Nanobody variants against Hfq

The target is host factor Hfq from Caballeronia hypogeia: MNQSYADIQSEFLRTLVEKQTPIWVFLVNGIKLTGVVASFDQYVLSIHSPSGTQIVYKNAVSTVIEQHIRPGRNTPR

The starting binder is a nanobody, numbered sequentially along its chain: QVQLVESGGGLVQAGGSLRLSCGASGTDETLFPMGWYRQASGKQRELVASIFSTGTTVYADSVKGRFTISRDNAKNTVYLQMNSLKPEDTAVYYCKALLYLGDEWYRYWGQGTQVTVSS

In silico complex, binder last:
């Protein structure tokens, strides 16, 4: 199958990897995870946080939300 | 307070190599992830390479096989070995780090180091 139709998920995830931005991942069972997406494939996301690396199965995910990142003192603006 | 300091930029001929360093000071916390972005004149800042404290790496497609990112967690320092440099790699290279503390994420940027690759 090609990417042209319903590949919105892959485009979104690719953007998250490129941005290296923290996210909230809400699981269908109500658990909330935070971390940065390092990679993904058809079935899973690899989510990295200070507590370690988690493989999250896409079919267990309810929602993915980009987190707001606070600028540090050295942040250009 | 956290500061990121880049070093190692400069002028090099195509096919040459450079090694960038970025040291973090002002925190005992492990920064996560740390990485390099670059911005060429007139273009948007783009990811070059990122490394997590676990050792997992992420690379832009344009640099895979030529650039290698590594880190020394004890020093909160990240390195970018850039080989087989091309004129297209010319840009200001910025170090970026994230800190997760108190249920919040903080982002830090260095001031940048210029890399110029001449043909």
């Amino acid at each position: 199958m090609n990417q042209s139709y319903a590949d919105i998920q892959s485009e979104f995830l690719r953007t998250l990897v490129e941005k290296q931005t923290p996210i909230w991942v809400f699981l269908v069972n109500g658990i909330k995870l935070t971390g940065v997406v390092a990679s993904f494939d058809q079935y899973v996301l690899s989510i990295h946080s200070p507590s370690g690396t988690q493989i999250v199965y896409k079919n267990a995910v309810s929602t993915v939300i980009e987190q707001h990142i606070r600028p540090g003192r050295n942040t250009p603006r | 307070q956290v500061q990121l300091v880049e070093s190692g930029g400069g002028l090099v001929q195509a096919g040459g190599s450079l090694r960038l360093s970025c040291g973090a000071s002002g925190t005992d916390e492990t920064l996560f992830p740390m990485g390099w972005y670059r911005q060429a004149s007139g273009k948007q800042r783009e990811l070059v390479a990122s490394i997590f404290s676990t050792g997992t790496t992420v690379y832009a497609d344009s640099v895979k096989g030529r650039f290698t990112i590594s880190r020394d967690n004890a020093k909160n320092t990240v390195y970018l070995q850039m080989n087989s440099l091309k004129p297209e790699d010319t840009a200001v290279y910025y170090c970026k780090a994230l800190l997760y503390l108190g249920d919040e994420w903080y982002r830090y940027w260095g001031q940048g180091t210029q890399v110029t690759v001449s043909s």

All structures and binding effects here are model predictions, not experimental findings.

In the binder's CDR3 loop, Tyr106 rests against target Arg70 and Tyr108 against target Gly72. Is Tyr106Phe + Tyr108Phe a predicted downgrade from the starting design?

Result: No, essentially a lateral move. Both phenylalanines keep these contacts, suggesting that the tyrosine hydroxyls add little. The starting design remains the running best.

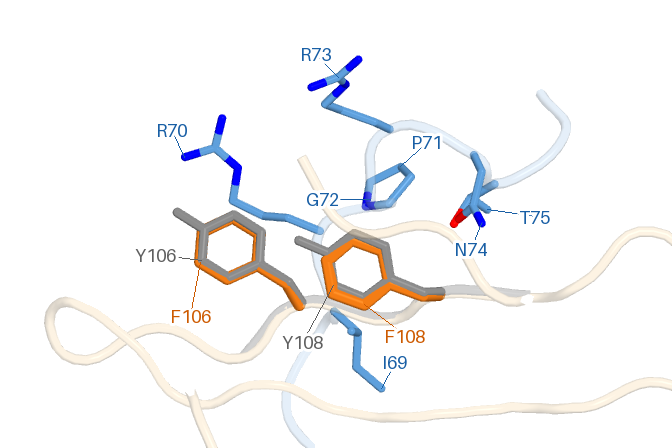
Tyr106Phe + Tyr108Phe beside target residues Ile69 to Thr75, with old side chains gray, new ones orange and target residues blue. Each close-up shows one of several predicted models, with close polar atoms joined by dashes; only those that persist from model to model count as bonds in the text.

Binder Glu104, in CDR3, lies against target Arg70 and forms a salt bridge with it. Is Glu104Asp expected to retain less affinity than the running best?

Result: No, about the same, and it is not kept. Aspartate is one carbon shorter but still makes the salt bridge, so either acid seems to suit.

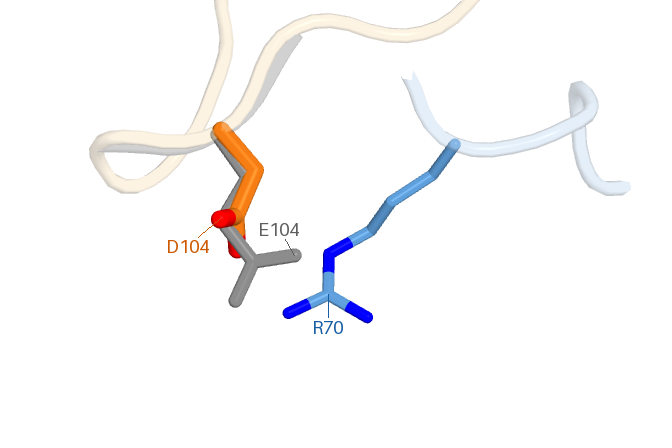
Glu104Asp beside target Arg70.

Binder Arg107, also in CDR3, forms backbone-to-backbone hydrogen bonds with target Arg70 and Gly72. Should Arg107Val go into an affinity-maturation round?

Result: Optional; predicted binding seems unaffected, and it is left out. Valine keeps the bonds and touches target Ile69. Backbone pairing needs no particular side chain, which probably explains the tolerance.

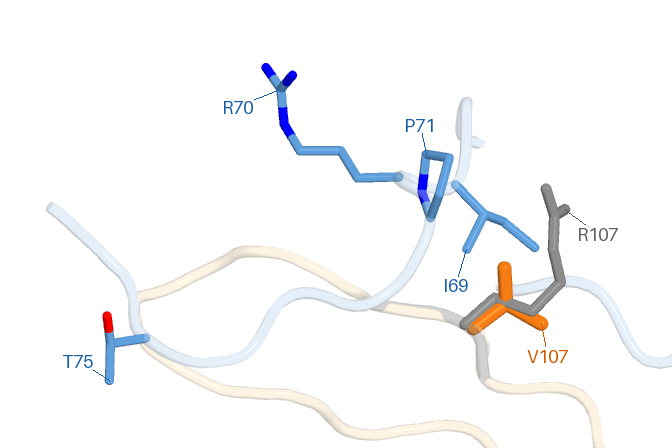
Arg107Val near target Ile69, Arg70, Pro71 and Thr75.

Is Arg107Tyr, which puts an aromatic ring at that backbone-paired position, likely to hurt the interaction?

Result: No, the modelled interaction stays about the same, so arginine remains. Tyrosine preserves the pairing and lies along target Ile69, Arg70 and Pro71. Lost contacts elsewhere, including binder Lys96's hydrogen bond to the target Lys19 backbone, may offset the added surface.

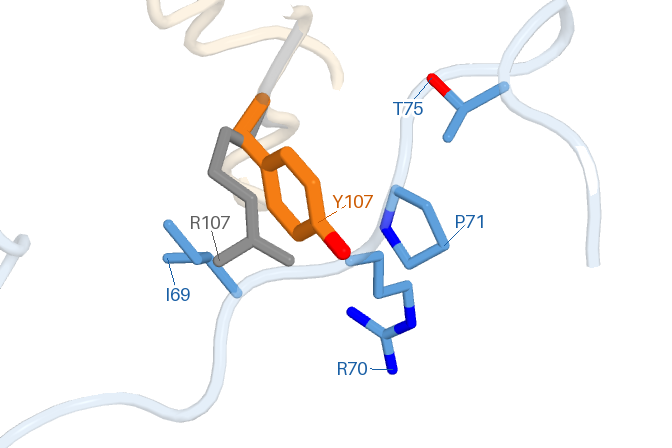
Arg107Tyr near target Ile69, Arg70, Pro71 and Thr75.

How does Arg107His, a smaller ring at the same position, affect predicted affinity?

Result: There is no discernible effect, and it is not adopted. Histidine keeps the backbone bonds and touches target Ile69 and Pro71, while binder Lys96 again lets go of Lys19.

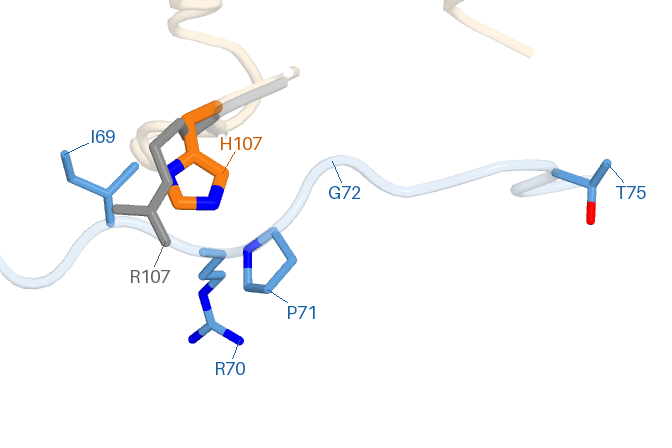
Arg107His beside target Ile69 to Gly72 and Thr75.

Binder Val58, in CDR2, touches target Ala38, while binder Arg107 pairs with the target backbone. Should Val58Ile + Arg107Tyr count as a predicted downgrade?

Result: No, a sideways step that leaves the running best unchanged. Isoleucine reaches target Val17 as well as Ala38, and tyrosine sits as before. A slightly larger hydrophobic residue apparently fits at 58 without a clear benefit.

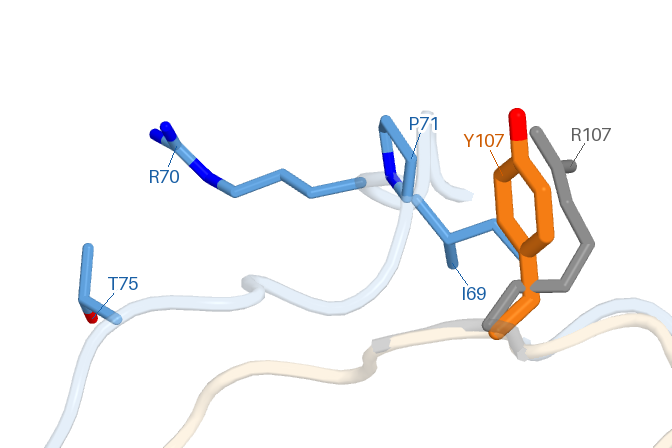
The Arg107Tyr mutation of this pair, near target Ile69, Arg70, Pro71 and Thr75.

Binder Tyr106 leans on target Arg70. Does Tyr106Asn retain less predicted affinity than the running best?

Result: No, it retains about as much, and is set aside. Asparagine only grazes Arg70, and binder Trp105 and Arg107 lose their backbone bonds to that residue. New hydrogen bonds, from binder Lys96 to target Gln20 and binder Trp109 to target Asn74, may compensate.

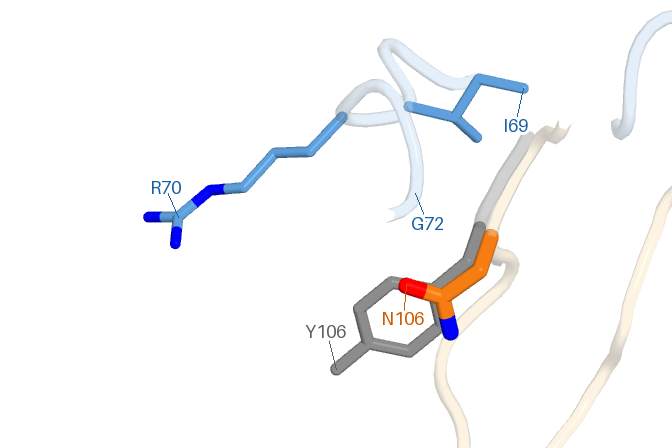
Tyr106Asn near target Ile69, Arg70 and Gly72.

Does Arg107Gln, an uncharged polar replacement for the residue paired with target Arg70 and Gly72, belong in affinity maturation?

Result: Optional; computed binding is about unchanged, and it is not carried forward. Glutamine keeps only the Gly72 bond, while binder Lys96 gains one to the target Gln20 backbone. Position 107 seems indifferent to side-chain chemistry.

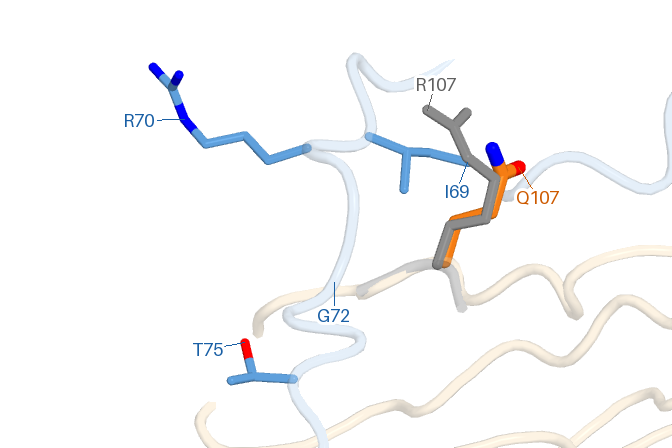
Arg107Gln near target Ile69, Arg70, Gly72 and Thr75.

Binder Glu104 makes the salt bridge to target Arg70, and binder Tyr108 covers target Gly72. Is Glu104Asp + Tyr108Trp likely to hurt the interaction?

Result: No, it is predicted to help, and the pair becomes the running best. Aspartate keeps the salt bridge, tryptophan extends to target Thr75, and binder Trp105 gains a hydrogen bond to target Gln67. Since Glu104Asp alone was neutral, the larger ring is a plausible source of the gain, though it is not tested alone.

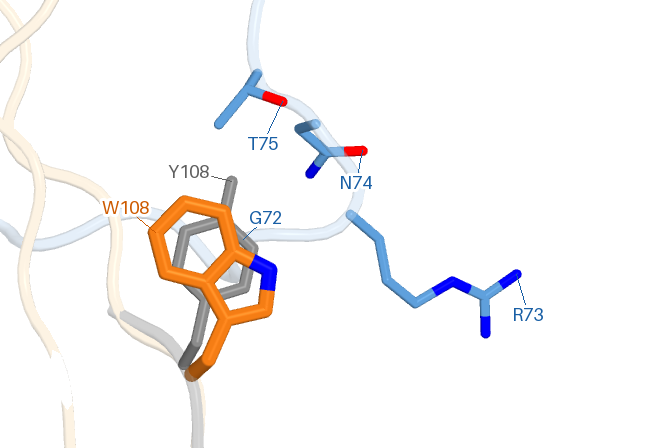
The Tyr108Trp mutation of this pair, beside target Gly72 to Thr75.

Binder Pro33, in CDR1, only brushes target Gln20 and Val36, and Thr54, in CDR2, only brushes target His48 and Thr53. What does Pro33Leu + Thr54Ser do to predicted affinity?

Result: Affinity increases in the model, and both mutations join the running best. Leucine settles against Gln20, and serine hydrogen-bonds to His48. Binder Lys96 regains its Lys19 bond, although Trp105 loses its bond to Gln67. Either mutation, or both, could account for the improvement.

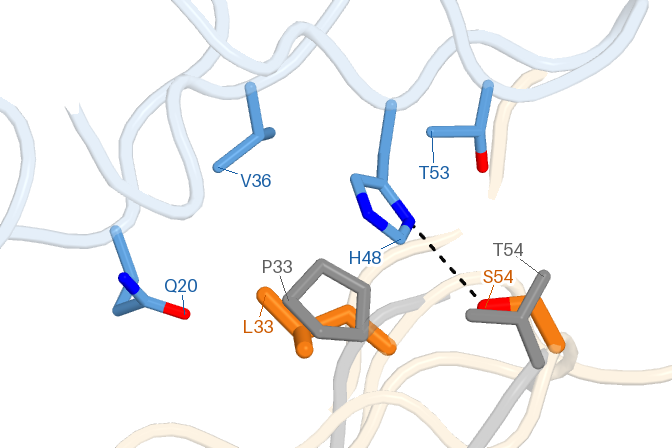
Pro33Leu + Thr54Ser with target Gln20, Val36, His48 and Thr53.

Binder Phe52, in CDR2, covers target Val36, Ala38 and His48, and Leu98, in CDR3, meets target Pro22. Is Phe52Thr + Leu98Trp a predicted downgrade from the running best?

Result: Yes, a downgrade, and it is dropped. Threonine hydrogen-bonds to His48 but leaves Val36 and Ala38, while tryptophan spreads over target Thr21, Pro22 and Ile69. The nanobody sits differently, and its Lys96 loses the bonds to target Lys19 and Gln20. Uncovering a hydrophobic patch or adding bulk at 98 could be responsible.

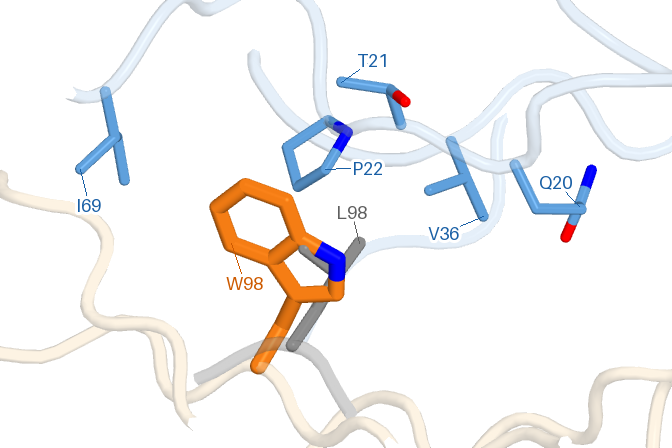
The Leu98Trp mutation of this pair, among target Gln20, Thr21, Pro22, Val36 and Ile69.

Binder Val58 contacts target Ala38, and binder Tyr106 contacts target Arg70. Is Val58Gln + Tyr106Trp expected to retain less affinity?

Result: Yes, it retains less and is discarded. Glutamine hydrogen-bonds to target Gln20 and the Ala38 backbone, and tryptophan stays against Arg70. However, binder Leu47, Ser50 and Phe52 lose close contact with target Glu18, Gln20 and Ala38, respectively. The new bonds may not repay that looser fit, but the two mutations cannot be separated.

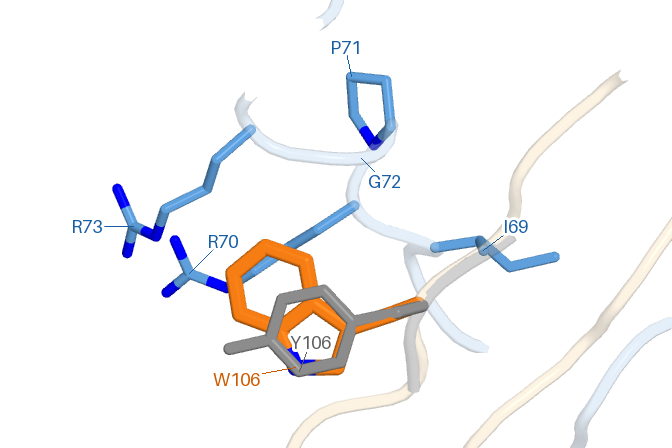
The Tyr106Trp mutation of this pair, beside target Ile69 to Arg73.

Binder Leu33 rests against target Gln20. Should Leu33Glu go forward into affinity maturation?

Result: No; it is predicted to undermine binding severely. Glutamate still touches Gln20, but binder Lys96 loses its hydrogen bonds to the backbone of target Lys19 and Gln20. A site that accepts nonpolar proline and leucine may be a costly place to bury a charge, and the acid may also draw Lys96 away.

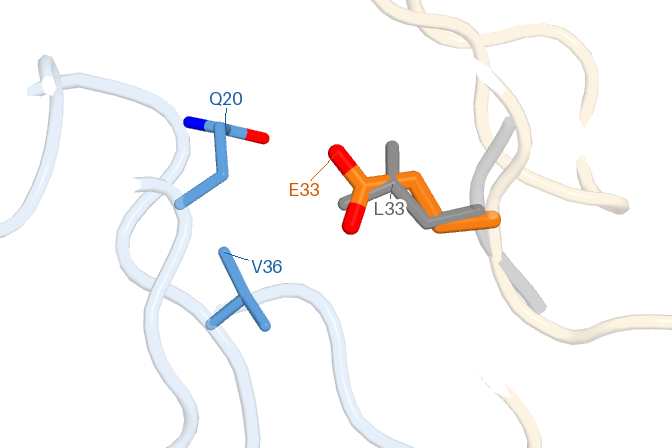
Leu33Glu near target Gln20 and Val36.

Binder Tyr100, in CDR3, lies against target Thr34 and Pro50. Is Tyr100Trp likely to harm the interaction?

Result: No, it should help according to the model, and it becomes the running best. Tryptophan has the same partners, while binder Trp105 recovers its bond to target Gln67 and binder Leu33 loses contact with target Gln20. The broader ring may cover Thr34 and Pro50 more fully and steady the loop.

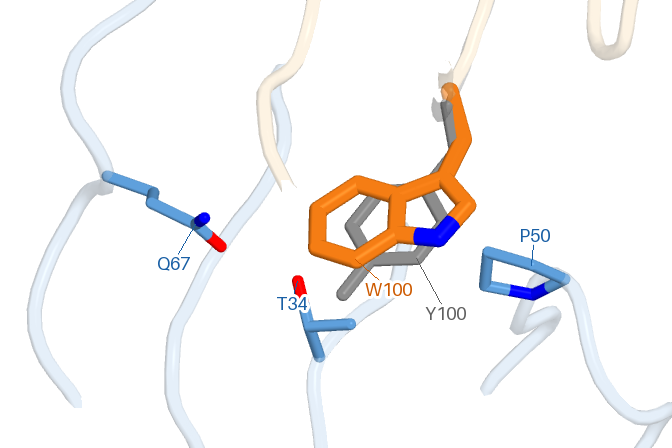
Tyr100Trp with target Thr34, Pro50 and Gln67.

Neither binder Asp28, in CDR1, nor Leu99, in CDR3, consistently touches the target. What effect does Asp28Thr + Leu99Gln have on computed affinity?

Result: None that is discernible, and the pair is not kept. The new residues also stay clear of the target, which probably explains why their chemistry matters little.

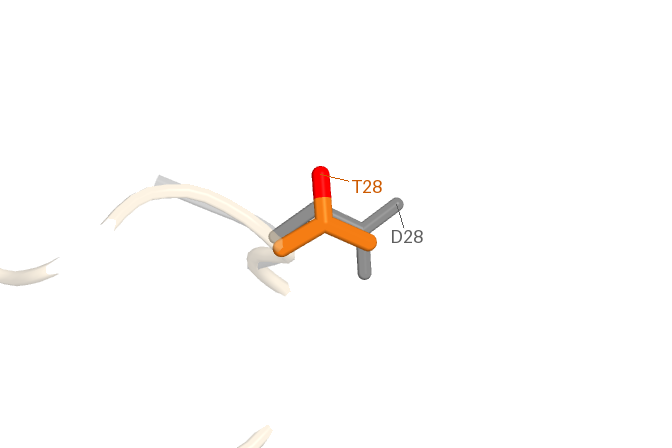
The Asp28Thr mutation of this pair, with no target residue near enough to draw.

Binder Ser50, in CDR2, nestles against target Gln20 and hydrogen-bonds to it, while binder Trp108 covers target Gly72. Is Ser50Asn + Trp108Ser a predicted downgrade?

Result: Yes, a large one, and it is rejected. Asparagine hardly meets Gln20, and serine only skims target Gly72 and Asn74. Binder Leu47, Phe52 and Val58 also lose contacts. Two separate parts of the interface loosen together, so neither mutation can be blamed alone.

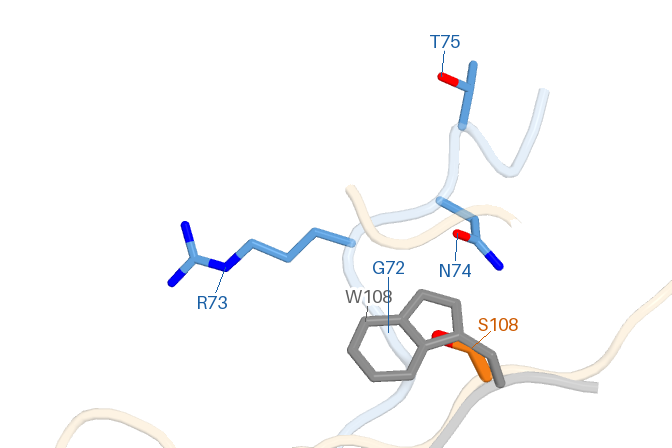
The Trp108Ser mutation of this pair, beside target Gly72 to Thr75.

Binder Ser54 now only grazes target His48, and binder Trp100 covers target Thr34 and Pro50. Does Ser54Thr + Trp100Tyr, which restores both starting residues, retain less predicted affinity?

Result: Yes, it retains less, so the running best stands. Threonine makes only glancing contacts, tyrosine keeps the same partners, and binder Trp105 loses its bond to target Gln67. This agrees with the gain from Tyr100Trp alone and leaves the role of position 54 unresolved.

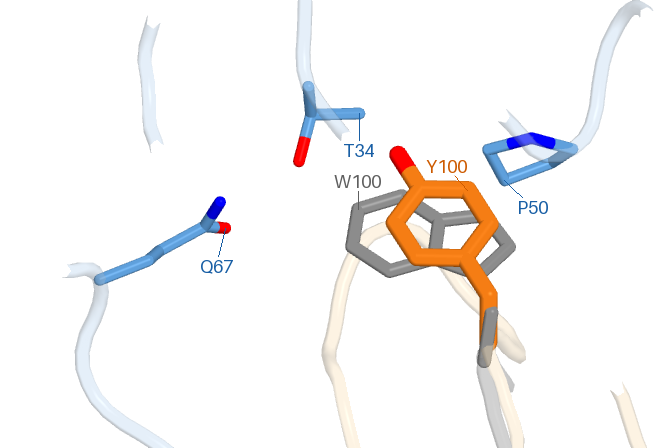
The Trp100Tyr mutation of this pair, with target Thr34, Pro50 and Gln67.

Binder Tyr106 now spans target Arg70, Gly72 and Asn74 to Pro76, and binder Trp108 covers Gly72. Should Tyr106Ser + Trp108Asn enter affinity maturation?

Result: No; it seems to weaken modelled binding. Serine makes no lasting contact, and asparagine only brushes Gly72 and Asn74. Binder Asp104 loses its Arg70 salt bridge and Trp105 its Gln67 bond. Small polar residues probably cannot replace both rings, although asparagine alone at 106 was tolerated in the starting design.

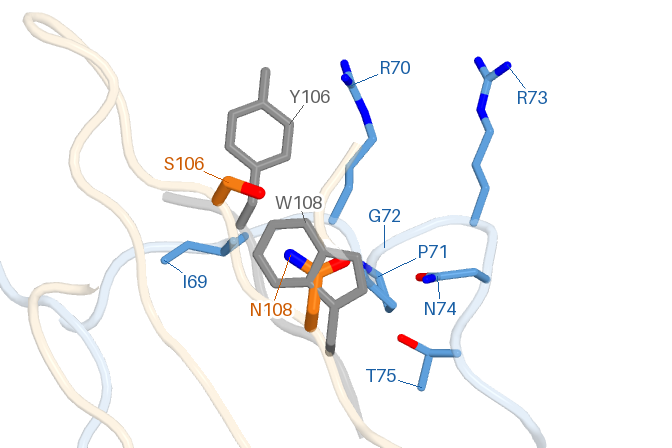
Tyr106Ser + Trp108Asn along target Ile69 to Thr75.

Binder Phe32, in CDR1, covers target Val36, His48, Ser49 and Pro50, while binder Tyr106 lies along the loop from target Arg70 to Pro76. Is Phe32Asn + Tyr106His likely to hurt the interaction?

Result: Yes, it is predicted to, and it is dropped. Asparagine keeps only a faint touch on Pro50, and histidine one on target Ile69. The Arg70 salt bridge and Gln67 bond again disappear. Reduced aromatic coverage at either site could explain the decline.

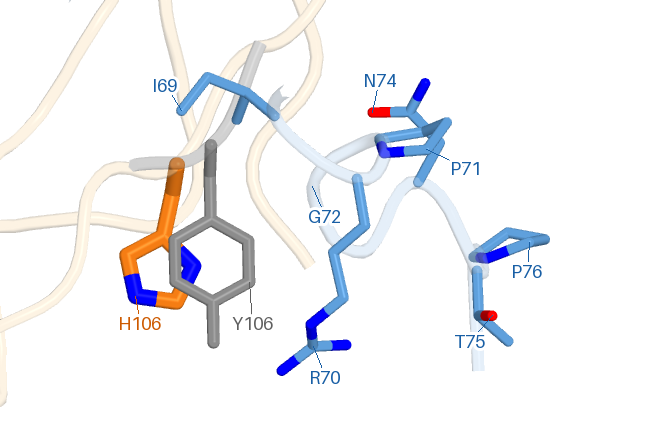
The Tyr106His mutation of this pair, near target Ile69 to Gly72 and Asn74 to Pro76.

The best design overall carries Pro33Leu + Thr54Ser + Tyr100Trp + Glu104Asp + Tyr108Trp. It is predicted to bind far better than the start, with moderate confidence in the modelled interface.

Its sequence is: QVQLVESGGGLVQAGGSLRLSCGASGTDETLFLMGWYRQASGKQRELVASIFSSGTTVYADSVKGRFTISRDNAKNTVYLQMNSLKPEDTAVYYCKALLWLGDDWYRWWGQGTQVTVSS

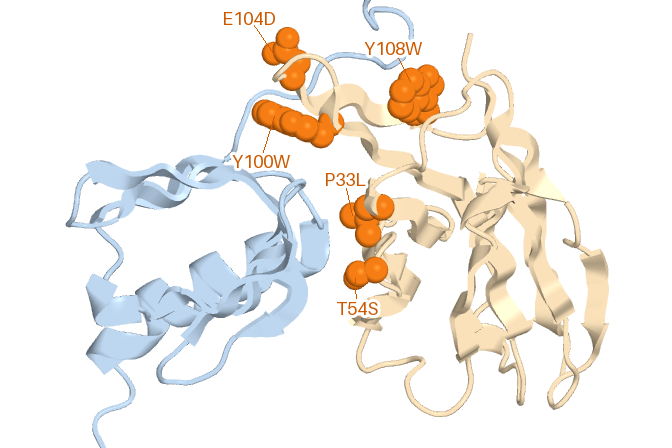
The final complex, with the target pale blue, the binder pale orange and side chains that differ from the start as orange spheres.

What does this target want from a binder? The predictions favor aromatic cover for its strands and the adjoining Pro50: binder Phe32 and Phe52 around target Val36 and His48, and Trp100 over target Thr34 and Pro50. Binder Trp105, never varied, contacts target Pro22 and Pro50 and hydrogen-bonds to Thr34, Gln67 and Arg70.

Along the target's Arg70 to Pro76 loop, they favor an acid at binder position 104 and rings at 106 and 108, with tryptophan at 108 in the best design. Position 107 works through its backbone and accepts varied side chains. Around target Lys19 and Gln20, they favor keeping the hydrogen bonds from binder Tyr37, Ser50 and Lys96, with nonpolar residues at 33 and 58.

The clearest thing to avoid is glutamate at binder position 33. The predictions also disfavor swapping the rings at 32, 52 or 108 for small polar residues, though that evidence comes from paired mutations. Extra contacts alone do not ensure better predicted binding, especially when existing ones loosen.